The target is a CBS domain protein from Chloroflexota.

Target sequence: MKLAAVLATRGTHVATIAASAPIAEAVAELAARNIGALVVLDGAGAVAGIISERDIIRALAAGGPVLDLPVADVMTRDVICGTLDDDLETVLAVMTSGHFRHLPVVDNGLLVGLVTTGDLAQALLQSLAGRVETLEFRLEAEIEQFGVGR

Starting binder sequence: PLRAAAARYGASPEVARREYEANAALVATLSAEQRYSLLVFVRHFRRNNPDLSEGERRYLDDWIELLQ

A model of the two together, with the target as the first chain:
Amino acid sequence: MKLAAVLATRGTHVATIAASAPIAEAVAELAARNIGALVVLDGAGAVAGIISERDIIRALAAGGPVLDLPVADVMTRDVICGTLDDDLETVLAVMTSGHFRHLPVVDNGLLVGLVTTGDLAQALLQSLAGRVETLEFRLEAEIEQFGVGR
Amino acid sequence: PLRAAAARYGASPEVARREYEANAALVATLSAEQRYSLLVFVRHFRRNNPDLSEGERRYLDDWIELLQ
């Protein structure tokens, strides 16, 4: 299964924020959208980072007037991005081993989505459940065709 | 950071009181919209992270109390 399939069920809109915006704006956006992270874009529209709930909670725990800090001061900068053709299981393994939960998806230099480890895990579970049901259906059809009943 | 804050809260009542009062002072500077946004934000994080330690949960619950 490809990341394109996971994003197809979620729509194409990606929540973003400027690196210069204050953390108060990031909090408002995360709260209004009921989401855990925003993709941070630079002035050219390229991915500059991710600002997550964990980043902001960590900053609050450190103390001081965190809500006035720019997103750039708090965000995660070393962002690994995925592509639409990336394999779901491979990406999930990379995210798990790298201990990060959010992966921006880029297509032709443009941000097209953001996926979480939860999104990928759920998509994988649904894919496996569908394959089991398909195999069970095929087996039942073969049994009925050849009269292996009692 | 969050684990460190949780440890400070649990290690000394004096430190916990001072941090709670500092957080209360921050909340007093917020507009009603900022206060509500931060409340929704902390609740969302608290709910979606079931593996938090007891100290971490208490620290976040104190934030929720201040923001309500």

Nothing here has been measured: all structures and all effects on binding are a model's predictions.

The first design carries p.Phe45His in helix 3 of the binder, where Phe45 rests against target Glu53, Arg54 and Ile57. Predicted affinity decreases relative to the starting binder, which is retained. The model cannot place the variant with confidence, so its contacts are unknown. Histidine is smaller and more polar than phenylalanine, and probably covers target Ile57 less well.

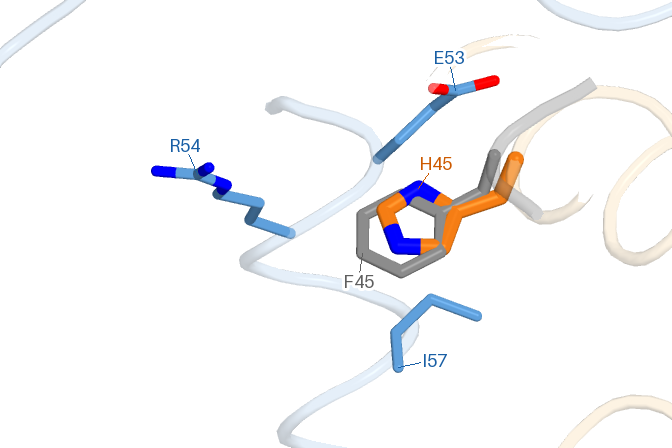
Binder p.Phe45His with target Glu53, Arg54 and Ile57; in close-ups the old side chain is gray, the new one orange and the target's residues blue. The close-ups each come from a single predicted structure, whose polar contacts are dashed; some don't hold up in repeat predictions, and the text doesn't count them.

The mutation p.Phe45Tyr adds a hydroxyl to the same ring beside target Glu53, Arg54 and Ile57. This design also comes out behind the starting binder in the prediction. No reliable arrangement of the complex emerges. Aromatic character alone seems insufficient, perhaps because the hydroxyl lacks room or a hydrogen-bond partner.

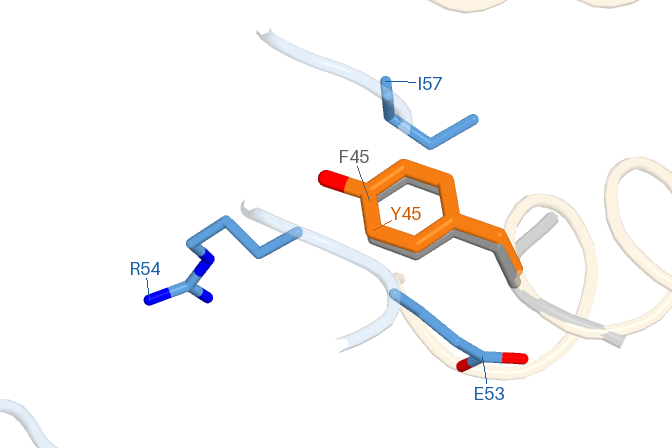
Binder p.Phe45Tyr beside target Glu53, Arg54 and Ile57.

One helical turn away, p.Phe41Met replaces a ring that contacts target Val27, Leu30, Glu53, Ile56 and Ile57. Computed binding goes up sharply, and this becomes the best design so far. Met41 keeps the same partners, and binder Ser37 gains a contact with target Val27. A flexible, unbranched side chain may fit this largely hydrophobic pocket more comfortably than a rigid ring.

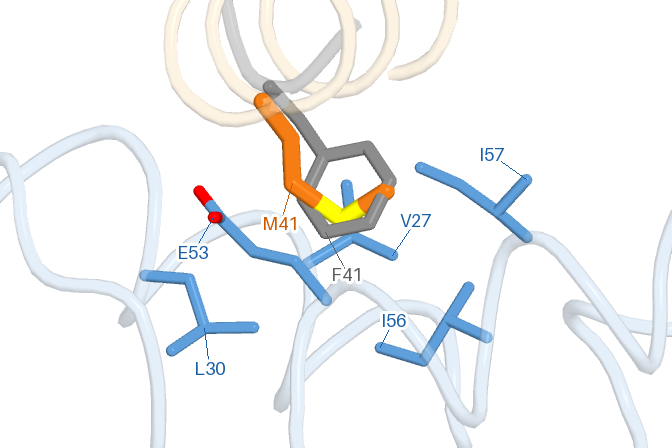
Binder p.Phe41Met among target Val27, Leu30, Glu53, Ile56 and Ile57.

On the Met41 background, the next design combines p.Leu38Lys, p.Asn49Asp and p.Leu60Val. Binder Leu38 touches target Val27 and Leu60, binder Asn49 hydrogen-bonds to target Arg54, and binder Leu60 meets target Ile57. By the model, the variant is much less likely to bind. Its position on the target is uncertain. Placing a charged lysine against hydrophobic residues is a plausible cost, but the effects of the three mutations cannot be separated.

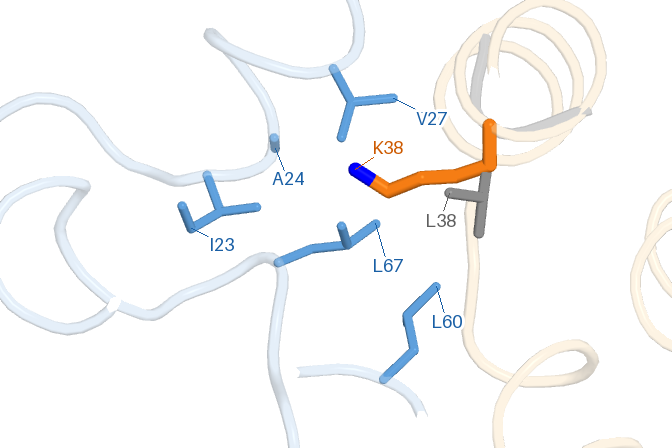
Binder p.Leu38Lys, overlaid on the earlier design's pose, with target Ile23, Ala24, Val27, Leu60 and Leu67.

In binder helix 4, p.Leu60Arg changes only the leucine that lies against target Ile57. The modelled interface deteriorates markedly compared with the best design so far. Arg60 makes no persistent contact with the target, suggesting that a long, charged side chain is a poor substitute for nonpolar packing here.

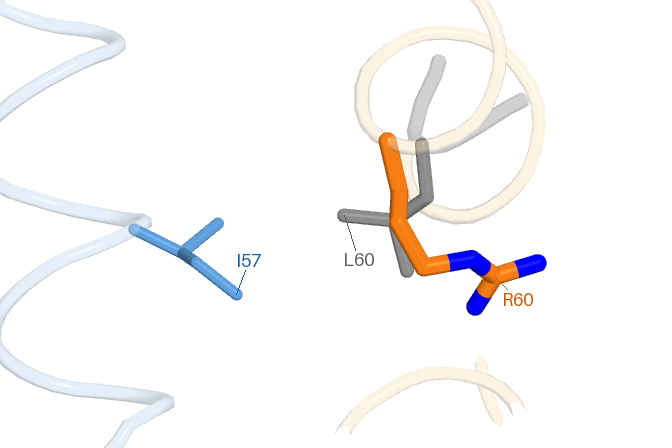
Binder p.Leu60Arg near target Ile57.

With p.Phe45Leu, an aliphatic side chain replaces the ring that covers target Glu53, Arg54 and Ile57. Predicted affinity decreases greatly from that of the Met41 design. The model finds no dependable binding mode. Since leucine is also hydrophobic, this result and those for histidine and tyrosine suggest a need for a broad, flat and entirely nonpolar ring.

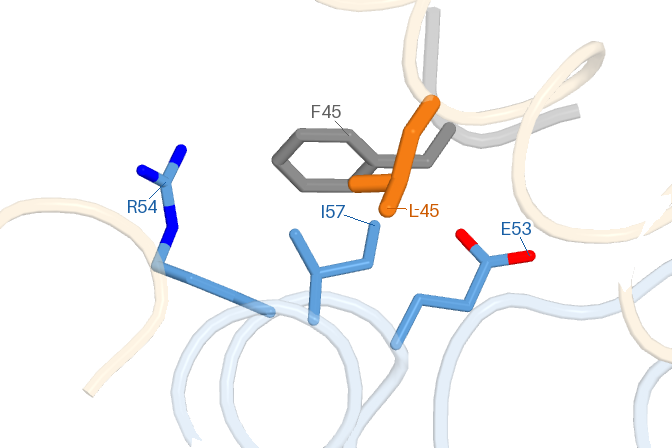
Binder p.Phe45Leu, superimposed on the earlier design's pose, with target Glu53, Arg54 and Ile57.

Three helix 3 mutations come together in p.Gln34Tyr, p.His44Met and p.Arg47Asn. Binder Gln34 contacts target Leu67, and binder Arg47 grazes target Asn34. Binder His44 lies against target Asn34, Ile35 and Glu53, hydrogen-bonding to Glu53 and the Asn34 backbone. The design comes out far behind in the prediction and cannot be placed reliably. Methionine cannot reproduce the histidine's hydrogen bonds, which may matter, although the other mutations could contribute.

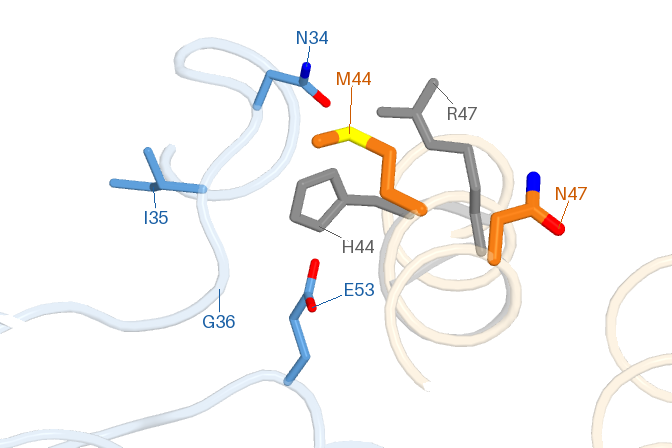
Binder p.His44Met and p.Arg47Asn, overlaid on the earlier design's pose, with target Asn34, Ile35, Gly36 and Glu53.

Another design joins p.Leu30Phe, p.Leu38Phe and p.Asp51Ser. Beforehand, binder Leu30 touches target Leu67, binder Leu38 touches target Val27 and Leu60, and binder Asp51 just reaches target Arg101. Computed binding goes down steeply. The binder shifts: its Phe30 and Ser51 keep the earlier contacts, while its Phe38 retains target Leu60 but loses Val27. A ring at position 38 may be too bulky for the original fit, though that mutation is not tested alone.

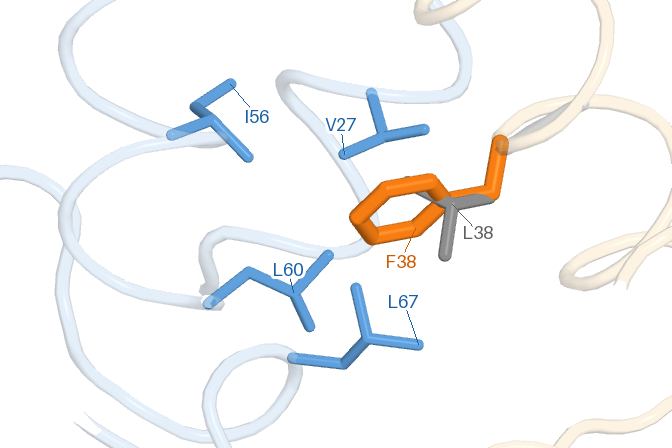
Binder p.Leu38Phe with target Val27, Ile56, Leu60 and Leu67.

The mutation p.Tyr59Arg replaces a helix 4 tyrosine that rests on target Ala61. The model rates this design much less likely to bind than the best design so far. Arg59 reaches target Ala61, Ala62 and Gly63, and the binder moves. Binder Glu19 gains a hydrogen bond to the target Gly64 backbone, while binder Leu26 and Phe45 pick up target Leu67 and Arg58, respectively. However, binder Ser37 and Met41 lose target Val27, and binder Val40 loses target Ala31. The added contacts apparently do not make up for loosening helix 3.

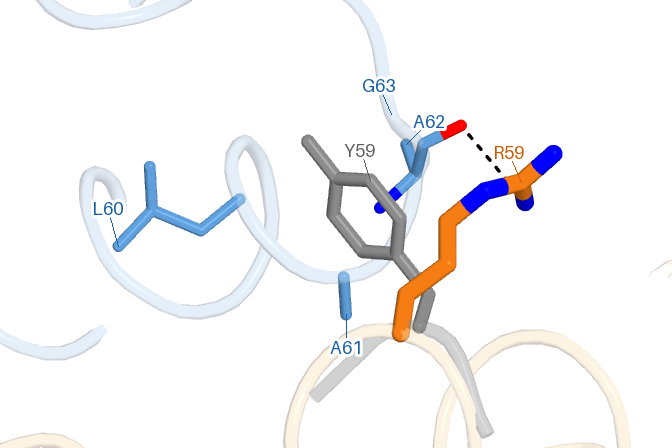
Binder p.Tyr59Arg, with the old binder overlaid on the new pose, beside target Leu60, Ala61, Ala62 and Gly63.

Next, p.Met41Ile puts a branched side chain in place of the methionine that sits among target Val27, Leu30, Glu53, Ile56 and Ile57. Predicted affinity decreases. Ile41 no longer touches target Ile56 or Ile57, and binder His44 loses both its packing and its backbone hydrogen bond with target Asn34. Isoleucine is shorter and branches near the backbone, so it probably cannot span the pocket.

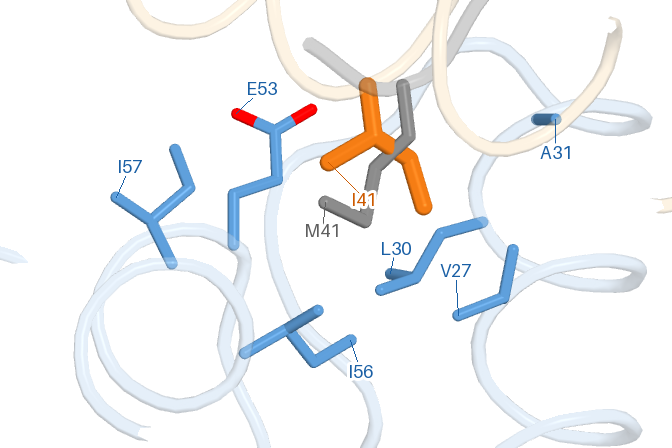
Binder p.Met41Ile among target Val27, Leu30, Ala31, Glu53, Ile56 and Ile57.

The mutation p.Met41Ala leaves a methyl group where methionine extends from target Val27 and Leu30 across to Ile56 and Ile57. In the prediction, this design comes out far behind the Met41 design. It has no well-defined placement, consistent with a pocket that needs a longer side chain to fill it.

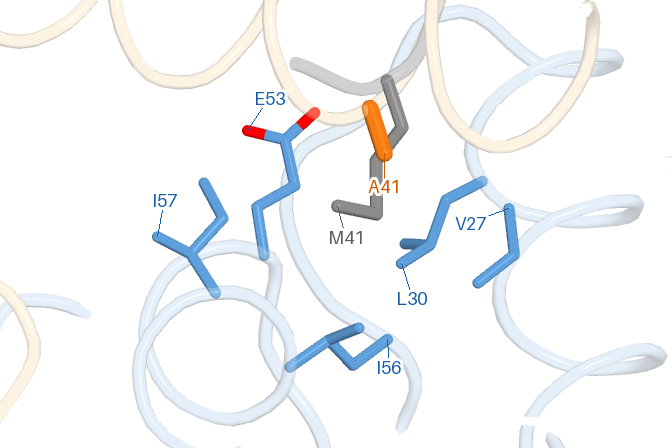
Binder p.Met41Ala, superimposed on the earlier design's pose, with target Val27, Leu30, Glu53, Ile56 and Ile57.

The combination p.Leu30Ile, p.Val40Trp and p.Met41Asn alters binder residues that contact target Leu67, Ala31 and the pocket around Ile56, respectively. The modelled interface deteriorates severely, and no trustworthy contacts can be assigned. Asparagine brings a short, polar amide to a mostly nonpolar pocket, and tryptophan may crowd target Ala31. Either could contribute, as could the change at binder position 30.

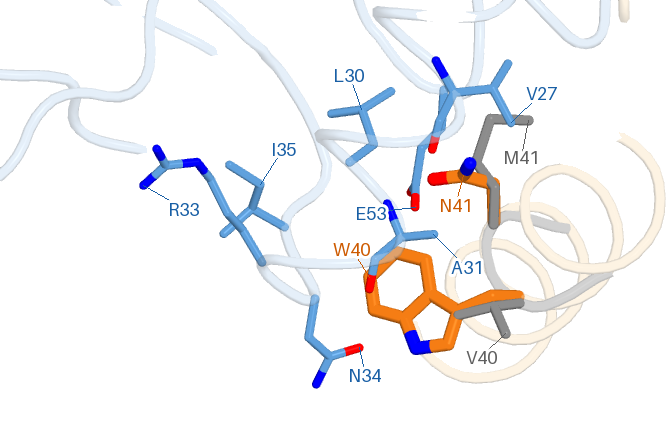
Binder p.Met41Asn and p.Val40Trp, overlaid on the earlier design's pose, with target residues including Val27, Leu30, Ala31 and Glu53.

A further design carries p.Leu2Ile, p.Met41Arg and p.Leu60Phe. All three original binder residues touch target Ile57, with Met41 also occupying the adjoining pocket. Computed binding goes down substantially. The model does not settle on a convincing complex. Burying the arginine's charge is probably costly even with target Glu53 nearby, but the two leucine replacements may share responsibility.

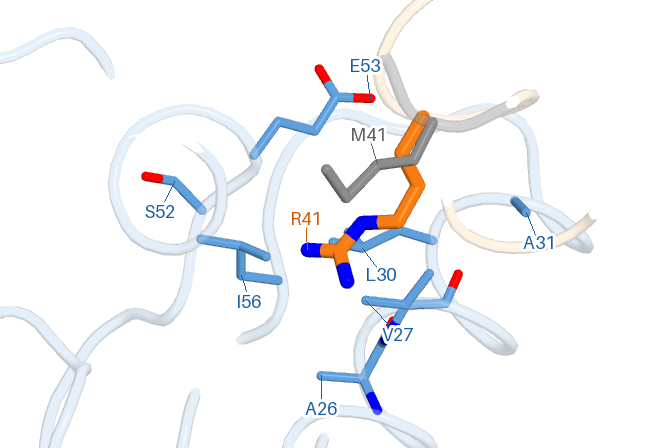
Binder p.Met41Arg, superimposed on the earlier design's pose, with target residues including Val27, Leu30, Glu53 and Ile56.

The mutations p.His44Leu, p.Phe45Asp and p.Leu60Met change the histidine bonded to target Asn34 and Glu53, along with two binder residues that cover target Ile57. This design is far less likely to bind, by the model, and the Met41 design remains the best so far. The variant's bound geometry is unresolved. Leucine offers no side-chain hydrogen bonds, and aspartate would put a negative charge near target Glu53, though neither effect is isolated.

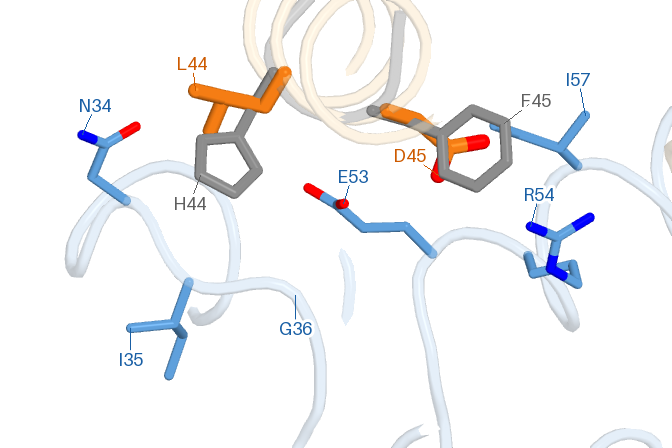
Binder p.His44Leu and p.Phe45Asp, overlaid on the earlier design's pose, with target Asn34, Ile35, Gly36, Glu53, Arg54 and Ile57.

Near the binder's N-terminus, p.Arg3Ser replaces a loop arginine that has no lasting contact with the target. Predicted affinity increases, and Ser3 is carried forward with Met41. Serine makes no lasting contact either, so the contacts do not explain the gain.

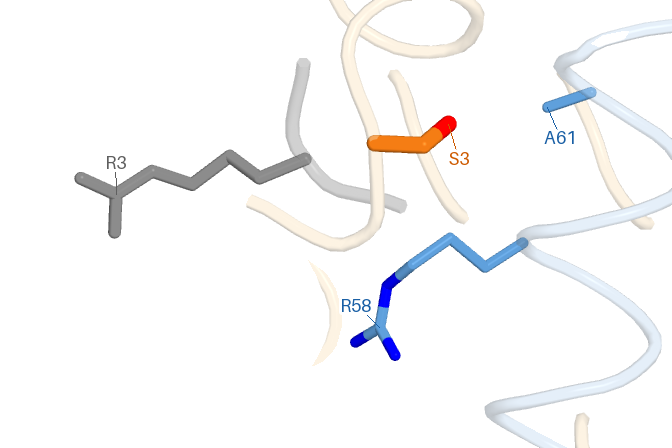
Binder p.Arg3Ser, with the old binder overlaid on the new pose, near target Arg58 and Ala61.

At the neighboring position, p.Leu2Trp enlarges a residue that leans on target Ile57. Computed binding is essentially unchanged, and the best design so far keeps Leu2. Trp2 touches target Arg58 as well as Ile57, but extra contact from this terminal loop appears to add little.

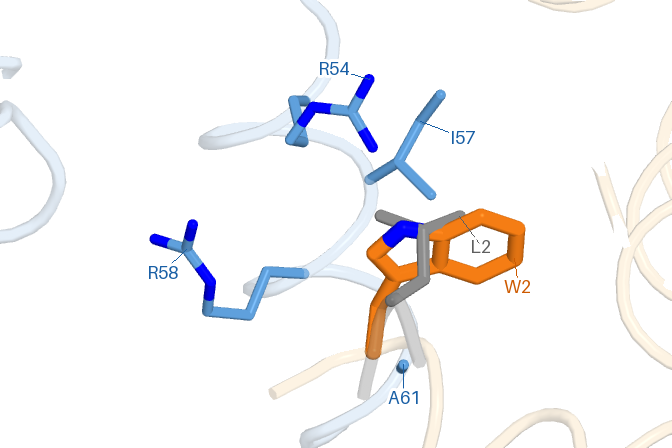
Binder p.Leu2Trp with target Arg54, Ile57, Arg58 and Ala61.

The design with p.Leu26Phe, p.Gln34Met and p.Trp63Phe changes binder helices 2, 3 and 4. Binder Leu26 only brushes target Leu60 and Gly64, binder Gln34 contacts target Leu67, and binder Trp63 rests on target Leu60. The modelled interface improves, and all three mutations are kept. Phe26 lies against target Leu60 and Leu67, Met34 reaches target Ala24, Val27 and Leu67, and Phe63 has only a glancing contact with target Leu60. Binder Val42 gains target Ile57, while binder Leu30 and Leu60 lose target Leu67 and Ile57, respectively. Fuller nonpolar coverage around target Leu67 may explain the gain, but no single mutation can be credited.

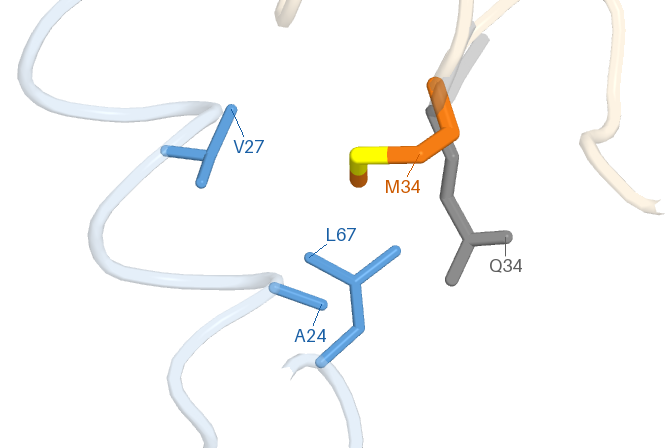
Binder p.Gln34Met with target Ala24, Val27 and Leu67.

The best design overall carries p.Arg3Ser, p.Leu26Phe, p.Gln34Met, p.Phe41Met and p.Trp63Phe. It comes out far ahead of the starting binder in the prediction, and its interface is modelled with confidence.

Final binder sequence: PLSAAAARYGASPEVARREYEANAAFVATLSAEMRYSLLVMVRHFRRNNPDLSEGERRYLDDFIELLQ

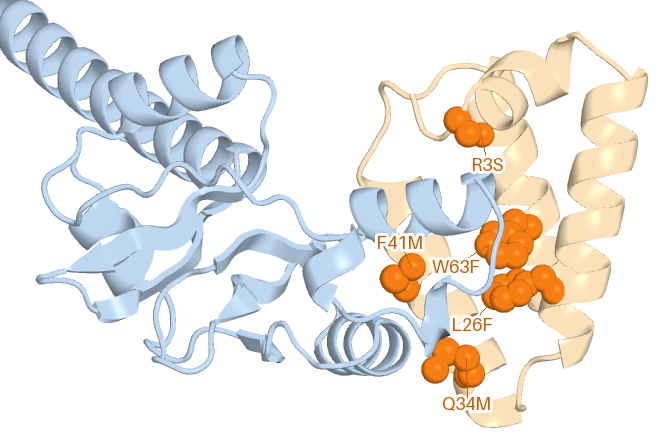
The whole final complex, with the target in pale blue, the binder in pale orange and side chains that differ from the start as orange spheres.

The predictions favor an interface carried by binder helix 3. Position 41 does best with a long, flexible, nonpolar methionine in the pocket formed by target Val27, Leu30, Glu53, Ile56 and Ile57, and position 45 with phenylalanine over target Glu53, Arg54 and Ile57. Binder His44, hydrogen-bonded to target Asn34 and Glu53, and binder Leu38 and Val40 appear worth keeping, although they are changed only in combinations. Hydrophobic residues at binder positions 26 and 34 are favored as a set with Phe63, and serine is preferred to arginine at position 3. At the polar edge of the final model, binder Asn49 hydrogen-bonds to target Arg54 and binder Asp51 forms a salt bridge with target Arg101.

The predictions disfavor a short, branched or aromatic side chain at binder position 41, every tested replacement of Phe45, and arginine at binder position 59 or 60. Less directly, they argue against polar or charged residues at positions 38 and 41, and against gaining peripheral contacts at the expense of helix 3 packing.